The target was an HxlR-like helix-turn-helix protein from Roseobacteraceae.

Target sequence: MSNSTDSEIIPRFPPDRCGLALAAGVLGDKWVLMIIRQLFYGVARFEDIRAEIGVPKSVLSARLSSLIEQGIVAKRPYKPEGGRTRYEYLLSRTGFDLAMSLLALLEWGNRHLDLAGAPIGPVRRSDRAKLRVALLDEEGSEVALQDIRLADLSK

Starting nanobody, numbered sequentially along the chain: QVQLVESGGGLVQAGGSLRLSCAASGRTDSIYSVGWFRQAPGKEREIVGAIVWYIDYTYYADSVRGRVTISRDYAQNTVYLQMNSLKPEDTAVYYCAAARRNSWFFGLDPSEFDYWGQGTQVTVSS

Modelled complex:
Amino acid sequence: MSNSTDSEIIPRFPPDRCGLALAAGVLGDKWVLMIIRQLFYGVARFEDIRAEIGVPKSVLSARLSSLIEQGIVAKRPYKPEGGRTRYEYLLSRTGFDLAMSLLALLEWGNRHLDLAGAPIGPVRRSDRAKLRVALLDEEGSEVALQDIRLADLSK
Amino acid sequence: QVQLVESGGGLVQAGGSLRLSCAASGRTDSIYSVGWFRQAPGKEREIVGAIVWYIDYTYYADSVRGRVTISRDYAQNTVYLQMNSLKPEDTAVYYCAAARRNSWFFGLDPSEFDYWGQGTQVTVSS
């Protein structure tokens, strides 16, 4: 699709103006994504996270430190009976806000990747109705993916 | 290691409002979430709503949605349940409960909560 013929030029957004490109700098490591998944599942302790995802200790330590520096993860002290102070890792508000993004990714994985068993997915707490991720306009009406476009929101 | 004390219950006329408080003490740095539950005579204990202790993420049961608000004062280790437009069917003992672990996306059943207050009676007259 050459633009040498006076055809419409499709706008491009530089990476530092693209939330997805910026998110890739945060989440673009598979260990980071797996750590965040474990925190959503309630696994909070270093050794438990390490055992669940099979990551080397030095890598886990570095990734958790980076996530804390970025404000996505927080740590809090706890003291086992008769033991030294240890730390638990928790999602910050910024980290918790990733839930919708992770649910969208889970839907994609359920549809396109091989699962060992029945899929896991979101349901409404009150009646267990199956849920899906959707795009909504200001009135709360769903907009189909074929009907969207990306735009420079400054204009 | 966490003590929870509810207060603010009482008798109120239908259509009225009431604010319950749940004061936490002890190892409050170990709390992940606080839930409000209620139990009417002869009925099972049911969730009213919940809040993640250190951030402002909330859940409300369908039966009370739009009529209640949960908030917290992290500095005073207190969680509030503001109830408006009260109905006689809201009559119950109200309990606050605290969970140590994140089960937010998997369940807010009573079994997920480790510490419980003694309860405060709310009676809504017709």

All structures and binding outcomes here were predicted by computer, and none was measured in an experiment.

## Round 1: D29Y

With D29Y in the binder's CDR1, the modelled interface deteriorated. D29 had made a backbone hydrogen bond to target R76, and the variant could not be placed reliably on the target. Tyrosine offers the same backbone groups as aspartate, so that bond alone did not explain the loss.

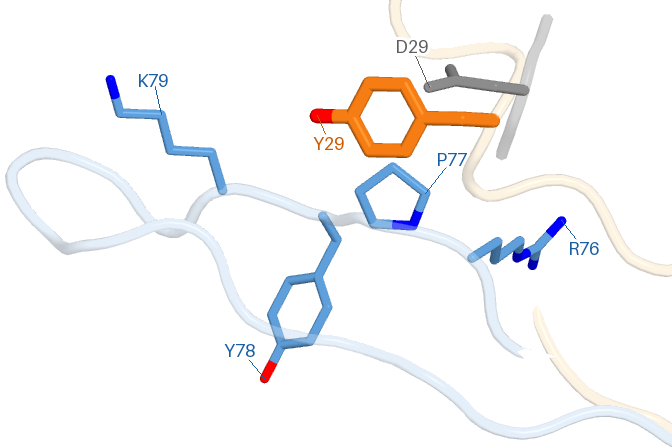
D29Y is shown with the old side chain in gray, the new one in orange, and target R76, P77, Y78 and K79 in blue. In every panel, a dashed line is a polar contact in that particular model; the text counts only contacts that most of the models share.

## Round 2: Y59N

The CDR2 substitution Y59N was predicted to make binding far weaker. Y59 had rested against target R125, and no dependable binding mode emerged with asparagine. An aromatic ring offers arginine a broad, flat surface, which a small amide probably could not replace.

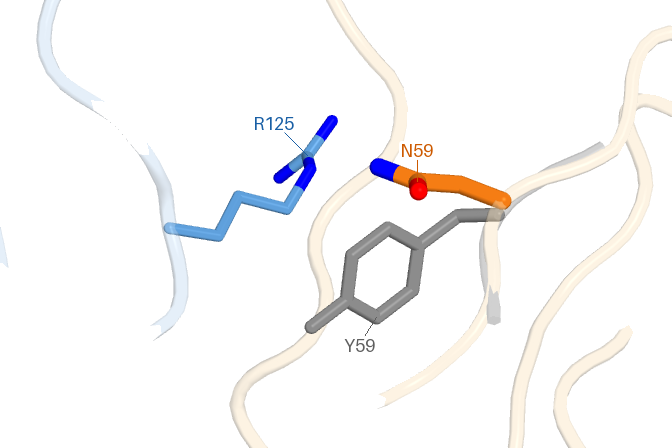
Y59N is overlaid on the earlier pose, beside target R125.

## Round 3: G107L

G107L, in CDR3, underperformed badly in silico. The glycine had only grazed target R125, yet leucine left the binder's placement uncertain. There may have been no room for a side chain, or the loop may have needed glycine's backbone freedom.

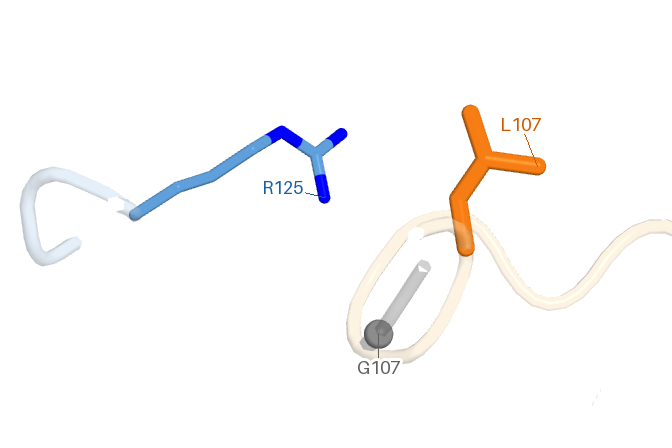
G107L is laid onto the earlier pose, with target R125.

## Round 4: L108T

The modelled interface also deteriorated sharply with L108T. This CDR3 leucine had packed against target R125, and the variant had no convincing orientation. Although arginine ends in a charge, its stem is hydrocarbon, and the shorter, more polar threonine was probably a poor partner for it.

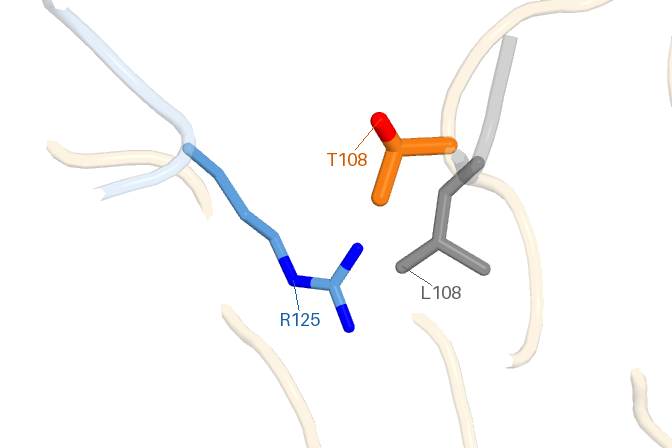
L108T is superimposed on the earlier pose, near target R125.

## Round 5: Y59W

The Y59W variant was predicted to bind much more weakly. Where tyrosine had contacted target R125, tryptophan gave no trustworthy complex. Since both a smaller residue and a larger aromatic one had lost, the position seemed to depend on tyrosine's particular size or its hydroxyl.

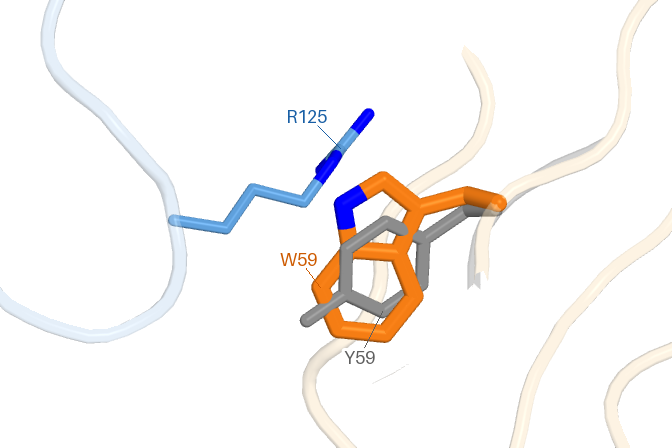
Y59W appears on the earlier pose, alongside target R125.

## Round 6: Y57H

Y57H in CDR2 underperformed the starting design in silico. Histidine kept tyrosine's packing against target F96 but lost its hydrogen bond to target D97. The shorter ring apparently supplied the nonpolar contact without reaching a polar partner.

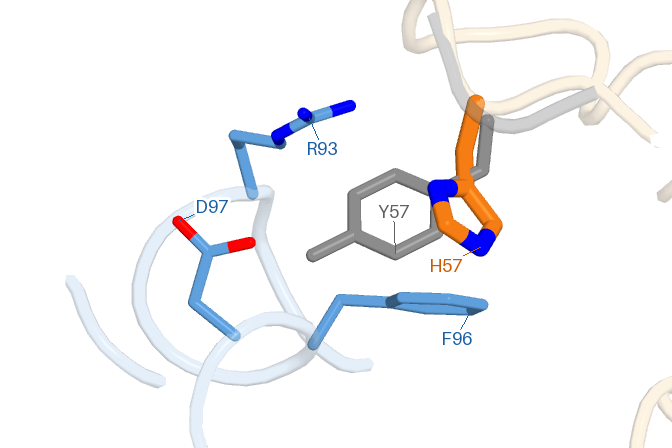
Y57H is shown with target R93, F96 and D97.

## Round 7: D29Y+Y57R

Combining D29Y+Y57R weakened predicted binding greatly. The original residues had contacted target R76, F96 and D97, but the new contacts could not be assigned reliably. The loss exceeded that of D29Y alone, suggesting that arginine added harm, perhaps by bringing a positive charge near target R93.

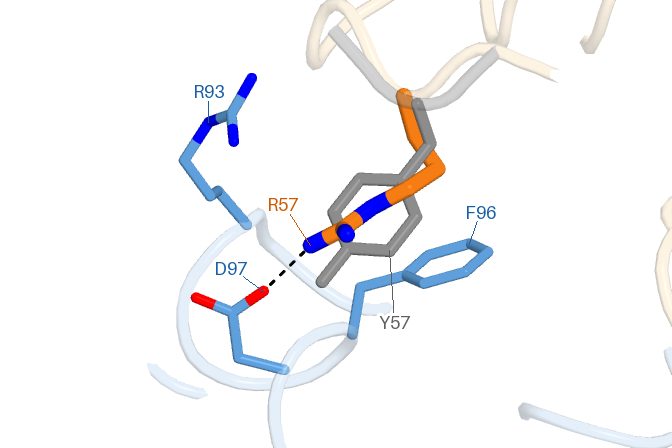
Y57R is drawn among target R93, F96 and D97.

## Round 8: R27V+Y54V

With R27V+Y54V the modelled interface deteriorated, so the starting nanobody remained the best design so far. In CDR1, R27 had brushed target Y78 and K79, while V27 made no consistent contact. In CDR2, Y54 had packed against target L90 and hydrogen-bonded to the backbone of target L91, whereas V54 only just reached L90.

Binder N102 also lost its contacts with target L39 and G42. Shortening residue 54 was a plausible cause of the decline, but neither substitution was tested alone.

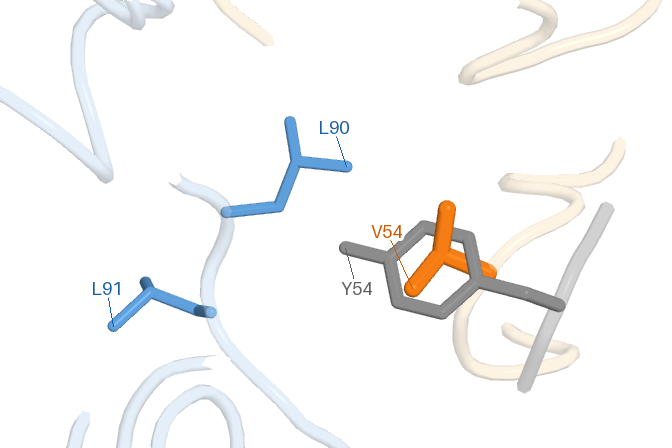
Y54V is shown beside target L90 and L91.

## Round 9: F106W

F106W in CDR3 improved the modelled interface and was carried forward. Phenylalanine had packed against target Y41. Tryptophan kept that contact, reached target I120 and formed a hydrogen bond to the Y41 backbone. Its indole offers a larger surface and an NH donor that phenylalanine lacks, and both probably helped.

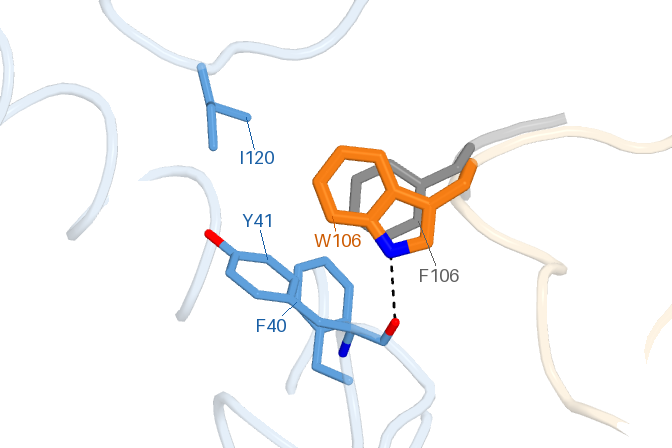
F106W is shown with target F40, Y41 and I120.

## Round 10: Y57E

Adding Y57E gave tighter predicted binding, and the variant became the best design so far. In the F106W design, Y57 had lain against target R93 and F96. Glutamate still touched F96 and formed a salt bridge with R93. Pairing opposite charges apparently outweighed the loss of F96 packing by binder V52 and W104, a reading consistent with the poorer results for histidine and arginine here.

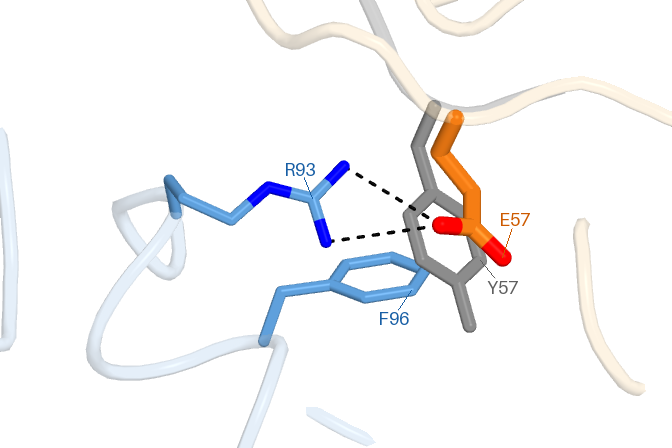
Y57E is drawn next to target R93 and F96.

## Round 11: L108E

L108E underperformed the best design so far by a wide margin in silico. Leucine had packed against target R125, and with glutamate the binder found no reliable placement. An opposite charge was therefore no guarantee of a useful salt bridge. Together with L108T, this suggested that position 108 needed nonpolar bulk.

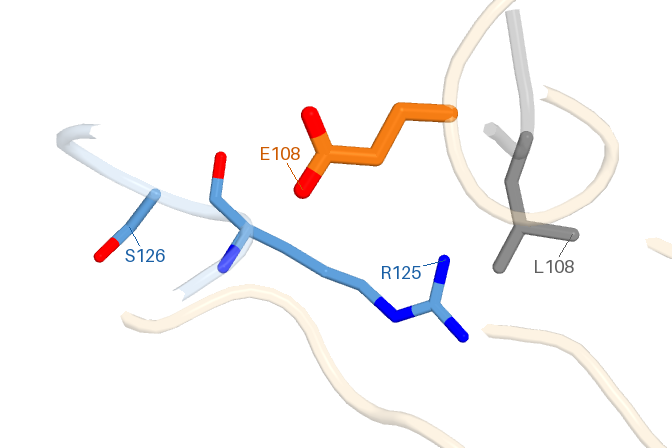
L108E is overlaid on the earlier pose, with target R125 and S126.

## Round 12: D56L+F105W

The pair D56L+F105W outperformed the best design so far in silico, and both substitutions were kept. In CDR2, D56 had made a backbone hydrogen bond to target R93, while L56 had no stable target contact. In CDR3, W105 packed against target F40 and F96, as phenylalanine had.

Elsewhere, binder I55 gained a backbone hydrogen bond to target R93, and binder W104 regained contact with F96. Binder Y54 and N102 lost their hydrogen bonds to the target backbone. The benefit may have come from this rearrangement, and could not be credited to either substitution alone.

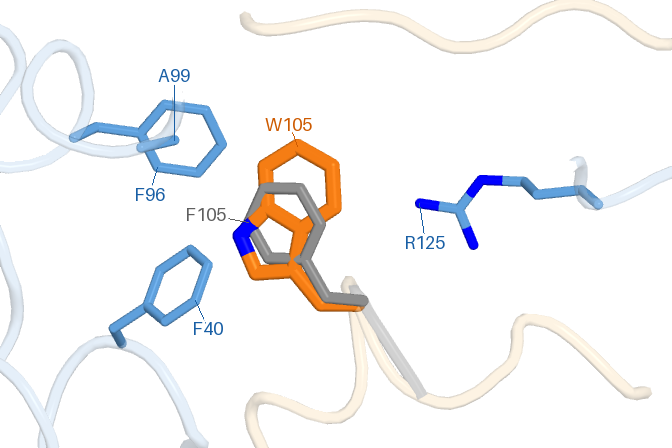
F105W is shown among target F40, F96, A99 and R125.

## Round 13: D29P

Predicted binding became far weaker with D29P. By now D29 only skimmed target R76 and P77, and proline made no lasting contact. However, the binder shifted on the target, and its W106 lost contact with target I120. Proline restricts the backbone and lacks an amide hydrogen, so it may have reshaped CDR1, with effects across the interface.

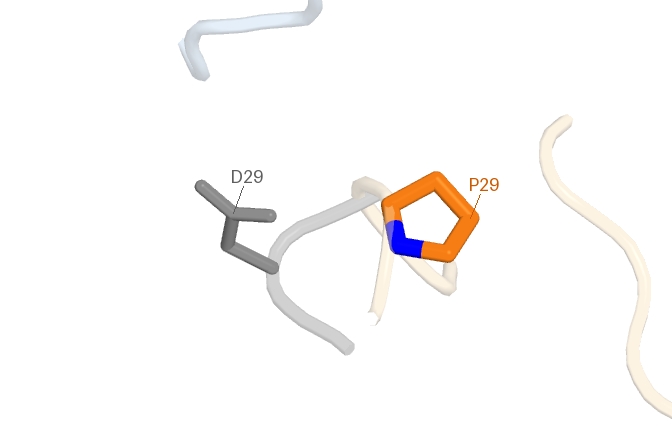
D29P is shown with the old binder laid onto the new pose and no target residue near enough to draw.

## Round 14: E57W+G107Y

The modelled interface deteriorated severely with E57W+G107Y, and the complex was too uncertain to interpret. Tryptophan could not reproduce the salt bridge from E57 to target R93, while tyrosine added bulk near target R125, where leucine had already fared badly. Either change, or both, could have been responsible.

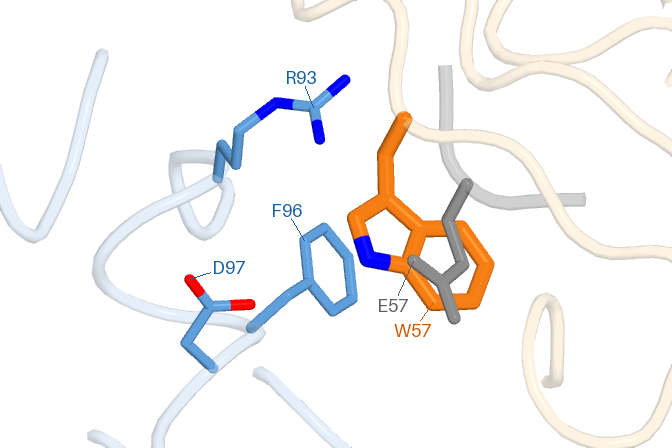
E57W is drawn with target R93, F96 and D97.

## Round 15: E57N+R100K

The E57N+R100K variant was predicted to bind far more weakly. Neutral N57 still packed against target F96 but lost the salt bridge to target R93. In CDR3, K100 preserved the backbone hydrogen bond to target R76, and binder W105 gained contact with target A99. The missing salt bridge was the likeliest cause, although a contribution from R100K could not be excluded.

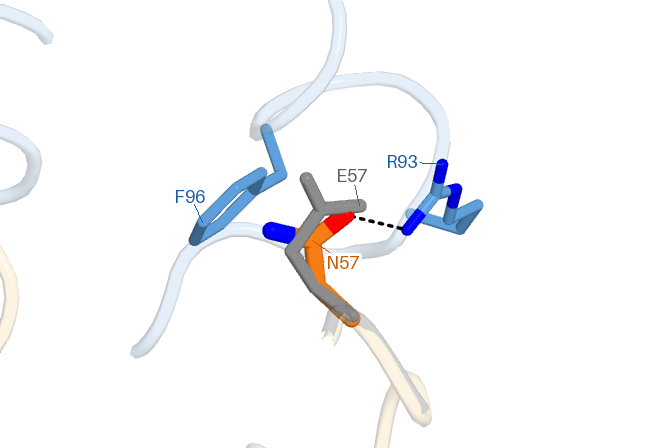
E57N is shown beside target R93 and F96.

## The final design and what the target favored

The best design overall came from round 12 and carried D56L+Y57E+F105W+F106W. It far outperformed the starting nanobody in silico, with an interface predicted with moderate confidence.

Final sequence: QVQLVESGGGLVQAGGSLRLSCAASGRTDSIYSVGWFRQAPGKEREIVGAIVWYILETYYADSVRGRVTISRDYAQNTVYLQMNSLKPEDTAVYYCAAARRNSWWWGLDPSEFDYWGQGTQVTVSS

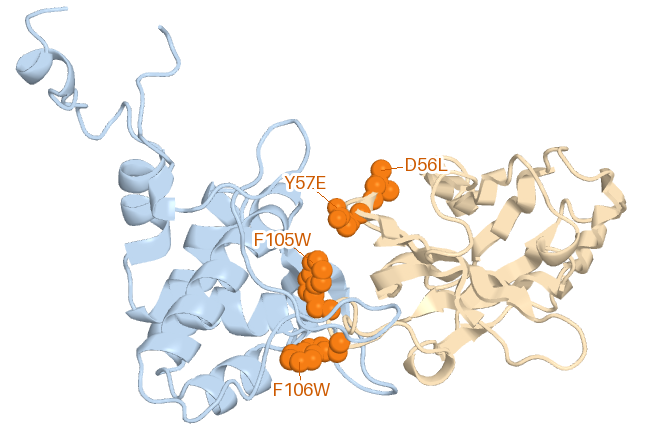
The final complex is shown with the target in pale blue, the binder in pale orange and the substituted side chains as orange spheres.

The predictions favored an aromatic CDR3, with binder W104, W105 and W106 covering target F40, Y41, F96 and I120. Tryptophan's advantage was isolated only at 106, where it combined packing with a hydrogen bond. In CDR2, they favored glutamate at 57 to pair with target R93, beside the nonpolar packing of binder I55.

Around target R125, they favored tyrosine at binder position 59, leucine at 108 and glycine at 107. Backbone hydrogen bonds from binder S30, I31 and R100 held target R76, while binder Y32 and D62 contacted target L90 and S126, respectively.

The predictions disfavored polar replacements at binder position 108, bulk at 107, asparagine or tryptophan at 59, and tyrosine or proline at 29. Less directly, they also argued against giving up the negative charge at 57.